# Shaping a minibinder against a VapC toxin

A phenylalanine on a loop is the lone aromatic residue at this site on a bacterial VapC family toxin, from a type II toxin-antitoxin system. All structures and outcomes here are computed predictions, not measurements.

Target: MTHLFDTNAWIRAIERPEELTTAASSVIQTAGSAPFGLSAISIYEIGQKARKGKLTLSIPLERWFTIALRAGFVRVFPIDAEIAREANDLPGEFHGDPADRFIVATARKHNLTIITSDGLIRRYSGVTTLW

Starting binder: MNLEEFMERMEEIIEELFEKSGGDEEEKEDILKMLKRMEKKNKRQQKVMAIILISYARSFFSEISEEDRKRLSKRLEEVKKRFLQ

Predicted structure:
Amino acid sequence: MTHLFDTNAWIRAIERPEELTTAASSVIQTAGSAPFGLSAISIYEIGQKARKGKLTLSIPLERWFTIALRAGFVRVFPIDAEIAREANDLPGEFHGDPADRFIVATARKHNLTIITSDGLIRRYSGVTTLW
Amino acid sequence: MNLEEFMERMEEIIEELFEKSGGDEEEKEDILKMLKRMEKKNKRQQKVMAIILISYARSFFSEISEEDRKRLSKRLEEVKKRFLQ
Repeated sequence: MTHLFDTNAWIRAIERPEELTTAASSVIQTAGSAPFGLSAISIYEIGQKARKGKLTLSIPLERWFTIALRAGFVRVFPIDAEIAREANDLPGEFHGDPADRFIVATARKHNLTIITSDGLIRRYSGVTTLW
Repeated sequence: MNLEEFMERMEEIIEELFEKSGGDEEEKEDILKMLKRMEKKNKRQQKVMAIILISYARSFFSEISEEDRKRLSKRLEEVKKRFLQ
């Protein structure tokens, strides 16, 4: 495992692959059987966006999760005590919201490149990103 | 393999996986809708969707007999090779 999706990149891969860059698409096509990391916070973010009417999916949310998580395409990382502490203690300057901090902390712990279009994450020197 | 052949072969595999696993009919209909959406995508997008759908199909292998798993896995890998190469 070498890459971790942020929340929006994961949605794009499943729902709107036309919104992926060539680089992100290439990583997905060449991954073989290796899964991508996903933070448990991304599952929370999708649920929140759906409840607020801020997310359009091709199928109902419950079935979307069933399909998206069953695919063996991603491995979900929990937010354990270490990740929760590290999200507050990230080195350098990172001004992302709490969800971004959990995603970055997870990627750092597991030495993963984050697939993300988020400018704050991409500008953060404490993690490698791809888009 | 062209897109039409890929979609037909994948639909057959998905139908059998749901039959052998006793999977939910509504879930099957939703995944078949996602497969159908490939018709509206370009070749790069189709390859991304194919990888996700193939990975989804593999997730059923722990829910079916070893005999069915070996047979369906062989069929799935053939479809993967012929479409993604």

Each variant alters the working design, the best so far. Mutated residues and those making contacts belong to the binder; the partners they touch belong to the target. Binder positions 26–37 lie on helix 2, 41 in a loop, and 44–63 on helix 3.

## Variant 1

Problem: E27 touches I67, Q45 and M49 meet P17, and E63 pairs with R70. What do E27->D, Q45->I, M49->P and E63->D do?

Solution: The modelled interaction gets weaker. D27 pairs with R63, but D63 loses R70, and proline probably strains helix 3.

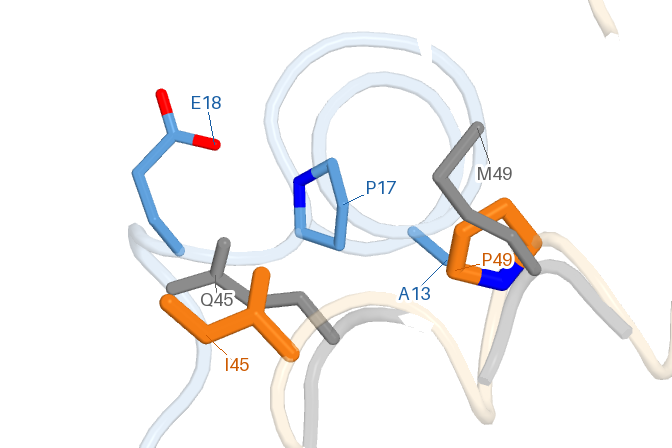
Q45->I and M49->P (old side chains gray, new orange) near target P17 and E18 (blue). Dashes in these pictures mark polar contacts in a single prediction; the discussion ignores those that don't recur across predictions.

## Variant 2

Problem: D30 pairs with R63, K47 touches Q29, V48 nestles among P17, L20 and I28, and S55 meets F73. How do D30->V, K47->Y, V48->Q and S55->I fare?

Solution: Predicted binding is far worse. The binder shifts and Q48 loses P17 and I28, suggesting that this hydrophobic patch disfavors polar groups.

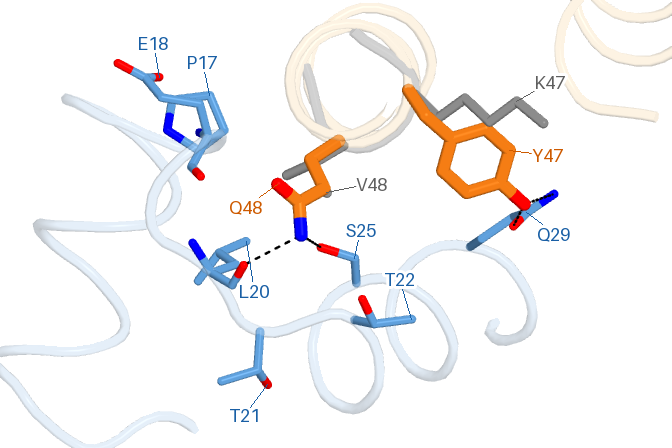
V48->Q and K47->Y near target P17 and Q29, with the old binder overlaid on the new pose.

## Variant 3

Problem: M34 touches I67 and K47 touches Q29, while R37 pairs with E15 and E63 with R70. What follows M34->I, R37->L, K47->F and E63->A?

Solution: The modelled interaction gets much weaker. I34 adds contact with I59, probably too little to offset two lost salt bridges.

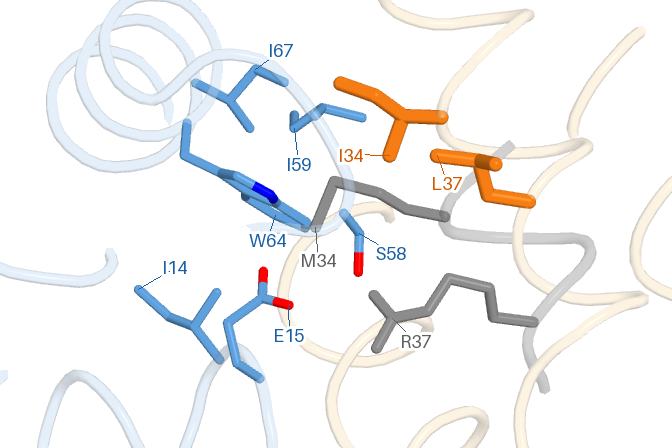
M34->I and R37->L near target E15, I59 and I67.

## Variant 4

Problem: S59 and F60 rest against R70, with S59 hydrogen-bonding to its backbone. What about S59->D and F60->M?

Solution: The variant is predicted to bind worse. D59 gains a salt bridge to R70, which may not repay the lost hydrogen bond and packing.

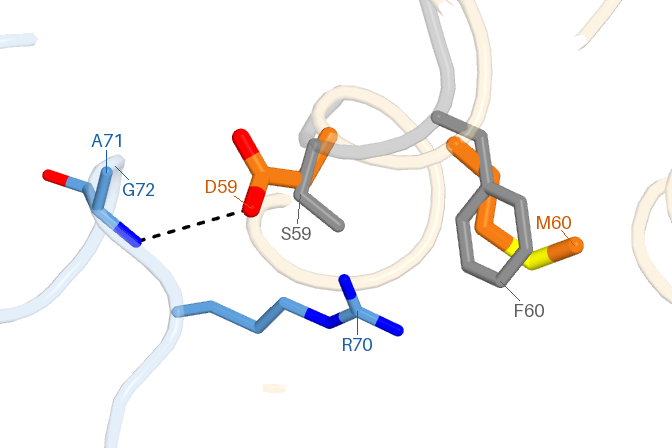
S59->D and F60->M beside target R70.

## Variant 5

Problem: E27 and Y56 touch I67, R37 pairs with E15, and Y56 and F60 meet R70. How do E27->W, R37->Y, Y56->D and F60->D fare?

Solution: Predicted binding is far worse, with no reliable pose. Trading two aromatic rings for short, charged groups plausibly strips away packing.

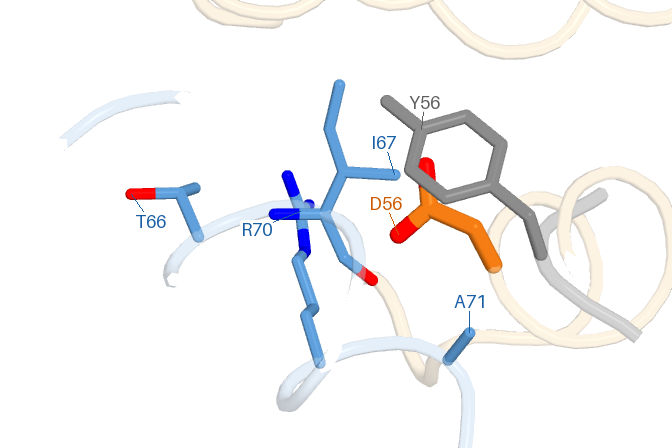
Y56->D near target I67, R70 and A71.

## Variant 6

Problem: E26 forms a salt bridge with R63. What does E26->Q do?

Solution: It is predicted to bind better and becomes the working design. Q26 rests against R63, which still pairs with binder D30, so a second acid may be unnecessary.

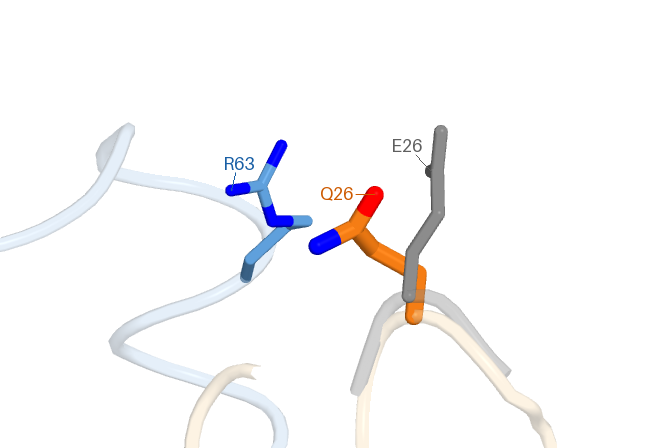
E26->Q beside target R63.

## Variant 7

Problem: K41 pairs with E18, V48 and I51 touch I28, and I52 meets A13, I14 and F73. What follows K41->E, V48->M, I51->V and I52->V?

Solution: The modelled interaction gets much weaker, and placement is uncertain. Methionine may crowd its patch, while E41 may repel E18.

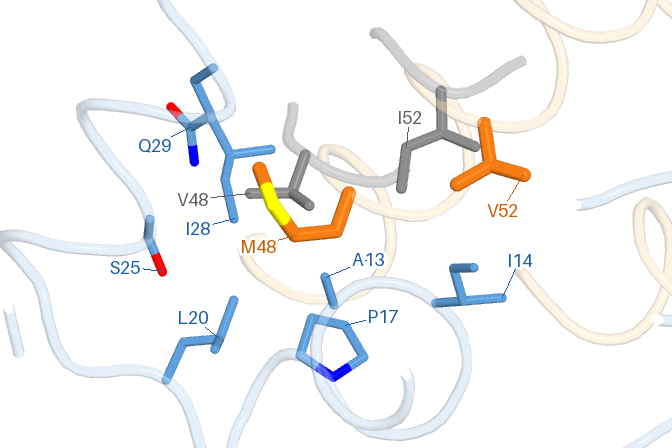
V48->M and I52->V near target A13, P17 and I28.

## Variant 8

Problem: D30 pairs with R63, I52 touches F73, and Y56 and F60 meet R70. What about D30->S, I52->V, Y56->F and F60->S?

Solution: Predicted binding is far worse. No dependable pose explains why, though shrinking four side chains together may remove too much interface.

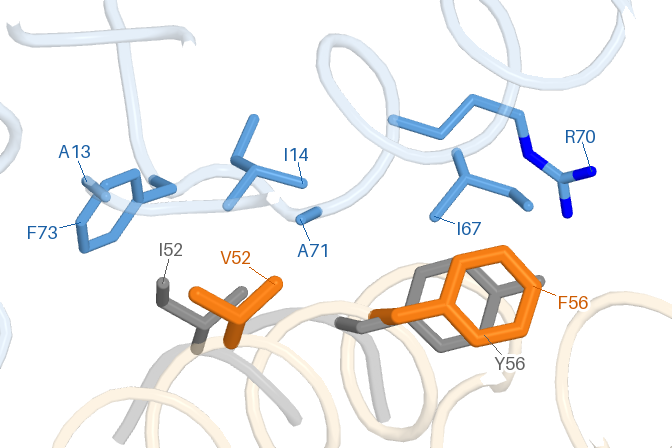
Y56->F and I52->V near target I67, R70 and F73.

## Variant 9

Problem: Q45 touches P17, V48 and I51 meet I28, and F60 lies against R70. How do Q45->M, V48->M, I51->W and F60->E fare?

Solution: The modelled interaction gets far weaker, leaving no trustworthy arrangement. Added bulk at 48 and 51 could hold helix 3 off the target.

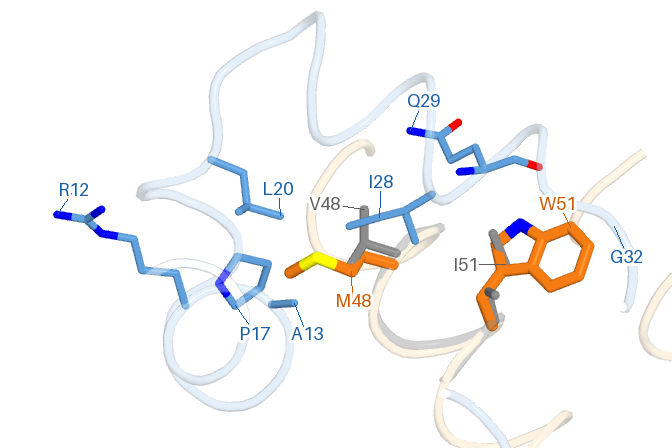
V48->M and I51->W near target P17 and I28, overlaid on the earlier design's pose.

## Variant 10

Problem: M34 grazes I14 and I67, and F60 contacts R70. What do M34->Q and F60->I do?

Solution: The variant is predicted to bind much worse. Q34 hydrogen-bonds to S58, I60 only brushes R70, and Y56 loses its backbone bond to A71. Glutamine may suit the nearby target isoleucines poorly.

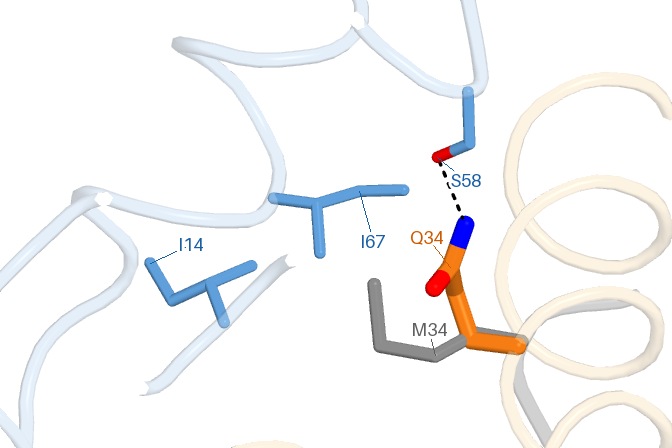
M34->Q near target I14, S58 and I67.

## Variant 11

Problem: K33 has no lasting partner, and I51 touches I28. What follows K33->F and I51->V?

Solution: The modelled interaction gets stronger, and both mutations are kept. F33 covers S58 and I59, while V51 meets I28 and Q29. The ring's new packing is a plausible cause, though neither mutation is tested alone.

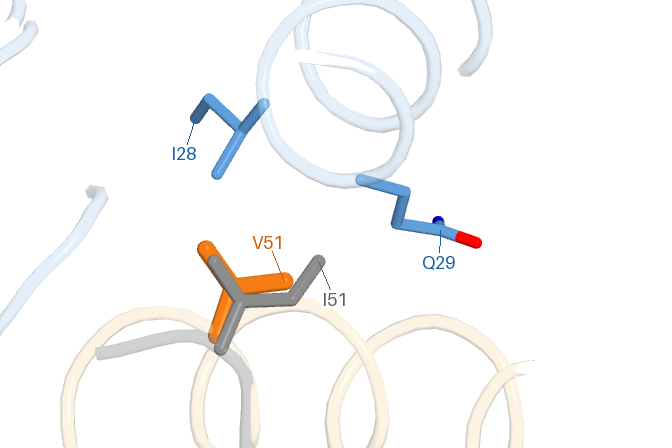
I51->V beside target I28 and Q29.

## Variant 12

Problem: I31 touches I67, and F60 touches R70. What about I31->V and F60->Q?

Solution: Predicted binding is about the same, so neither is kept. V31 still reaches I67 while Q60 only skims R70, suggesting that the ring is dispensable here.

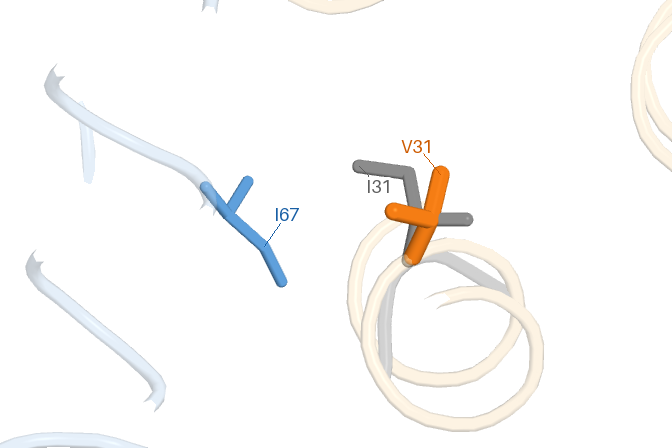
I31->V beside target I67.

## Variant 13

Problem: I31 and Y56 touch I67, K41 pairs with E18, and V51 meets I28. How do I31->V, K41->A, V51->I and Y56->F fare?

Solution: The modelled interaction gets weaker. Packing persists, but A41 loses the salt bridge and gains nothing in return, which may contribute.

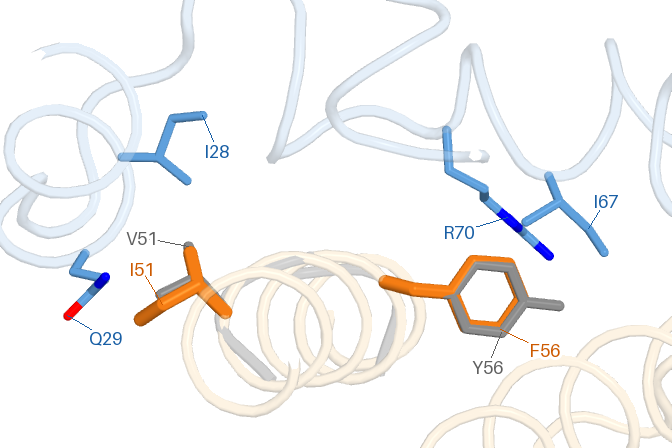
Y56->F and V51->I near target I28, I67 and R70.

## Variant 14

Problem: K41 pairs with E18. What does K41->F do alone?

Solution: Predicted binding is essentially unchanged, and the working design stays. F41 leans on P17, apparently trading a salt bridge for nonpolar contact of similar worth.

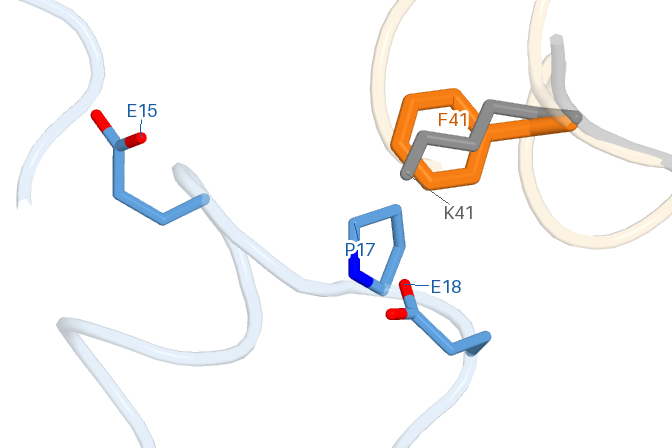
K41->F near target P17 and E18.

## Variant 15

Problem: D30 pairs with R63, and R44 hydrogen-bonds to L20 and T22. What follows D30->A and R44->E?

Solution: The modelled interaction holds roughly steady, and neither is adopted. A30 touches I59 and R63. New hydrogen bonds, from E44 to Q29 and Q26 to R63, may offset the losses.

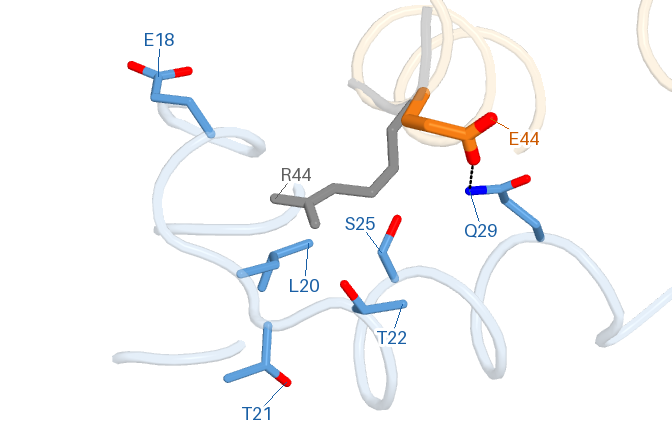
R44->E near target L20, T22 and Q29.

## Variant 16

Problem: I31 touches I67, K41 and Q45 contact E18, and I52 meets A13, I14 and F73. What about I31->A, K41->F, Q45->D and I52->V?

Solution: This variant is predicted to bind better, and all four carry forward. F41 covers P17, R44 bonds to that proline's backbone, V48 gains A13 and V51 gains F73. Smaller side chains may let helix 3 settle in, outweighing reduced contact at 31 and 52 and the like charges of D45 and target E18.

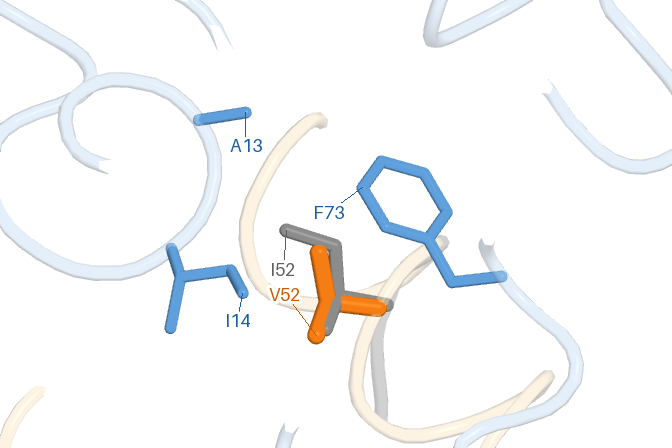
I52->V near target A13, I14 and F73.

## Variant 17

Problem: R44 hydrogen-bonds to P17, L20 and T22, V48 and V51 touch I28, and R58 grazes S33. How do R44->T, V48->R, V51->M and R58->I fare?

Solution: Predicted binding is far worse, with no convincing pose. Arginine at 48 probably forces bulk and charge into the hydrophobic patch.

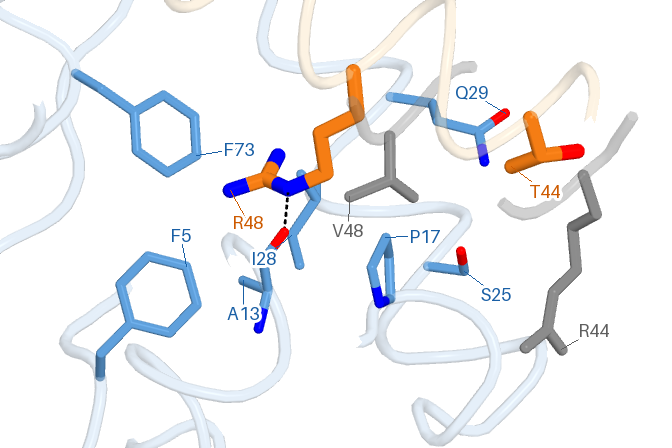
V48->R and R44->T near target A13, P17 and I28.

## Variant 18

Problem: D30 pairs with R63 and R37 with E15, while R44 and D45 contact P17. What follows D30->Q, R37->N, R44->E and D45->Q?

Solution: The modelled interaction gets much weaker. E44 bonds to Q29, but both salt bridges and F33's packing disappear, probably loosening helix 2 from the target.

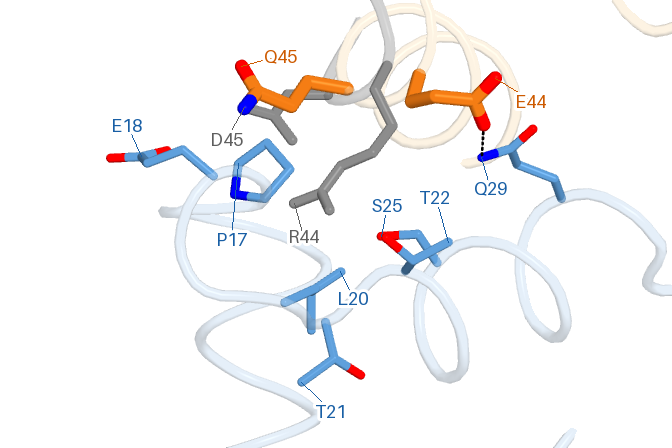
R44->E and D45->Q near target P17, E18 and Q29.

## Variant 19

Problem: R37 pairs with E15, V48 fills the patch around L20, S55 touches F73, and F60 meets R70. What do R37->Q, V48->T, S55->E and F60->Y do?

Solution: The variant is predicted to bind worse. Q37 loses E15, and T48 bonds to Q29 but gives up A13, L20 and S25. Either loss could be responsible.

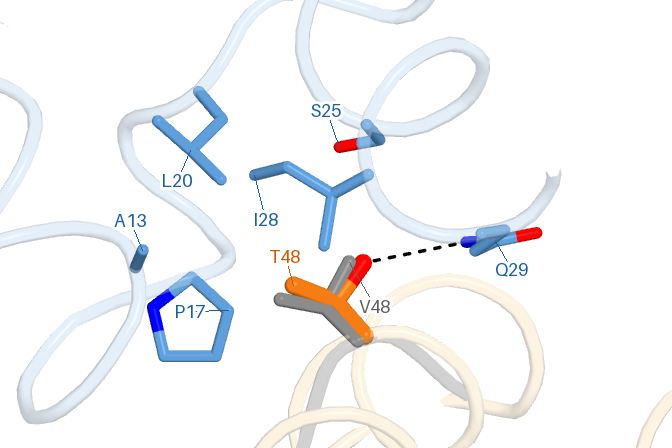
V48->T near target A13, L20 and Q29.

## What this target wants

The best design is variant 16, predicted to bind far better than the start. It carries E26->Q, I31->A, K33->F, K41->F, Q45->D, I51->V and I52->V.

Final binder: MNLEEFMERMEEIIEELFEKSGGDEQEKEDALFMLKRMEKFNKRDQKVMAVVLISYARSFFSEISEEDRKRLSKRLEEVKKRFLQ

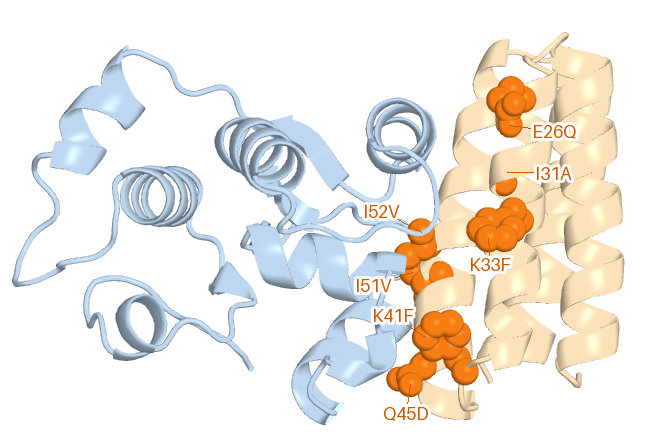
The final complex, with the target pale blue, the binder pale orange and mutated side chains as orange spheres.

The predictions favor compact hydrophobic residues at binder positions 48, 51 and 52, facing the target surface formed by P17, I28 and F73. Around this core, they favor phenylalanine at 33 against S58 and I59, arginine at 37 paired with E15, tyrosine at 56 against I67 and R70, and neutral glutamine at 26 beside R63. Position 41 accepts either a salt bridge to E18 or a ring on P17.

They disfavor bulk, polarity or charge at 48, proline within helix 3, and replacing binder M34, R37 or Y56. Most of these lessons come from combined mutations, so each residue's share remains an inference.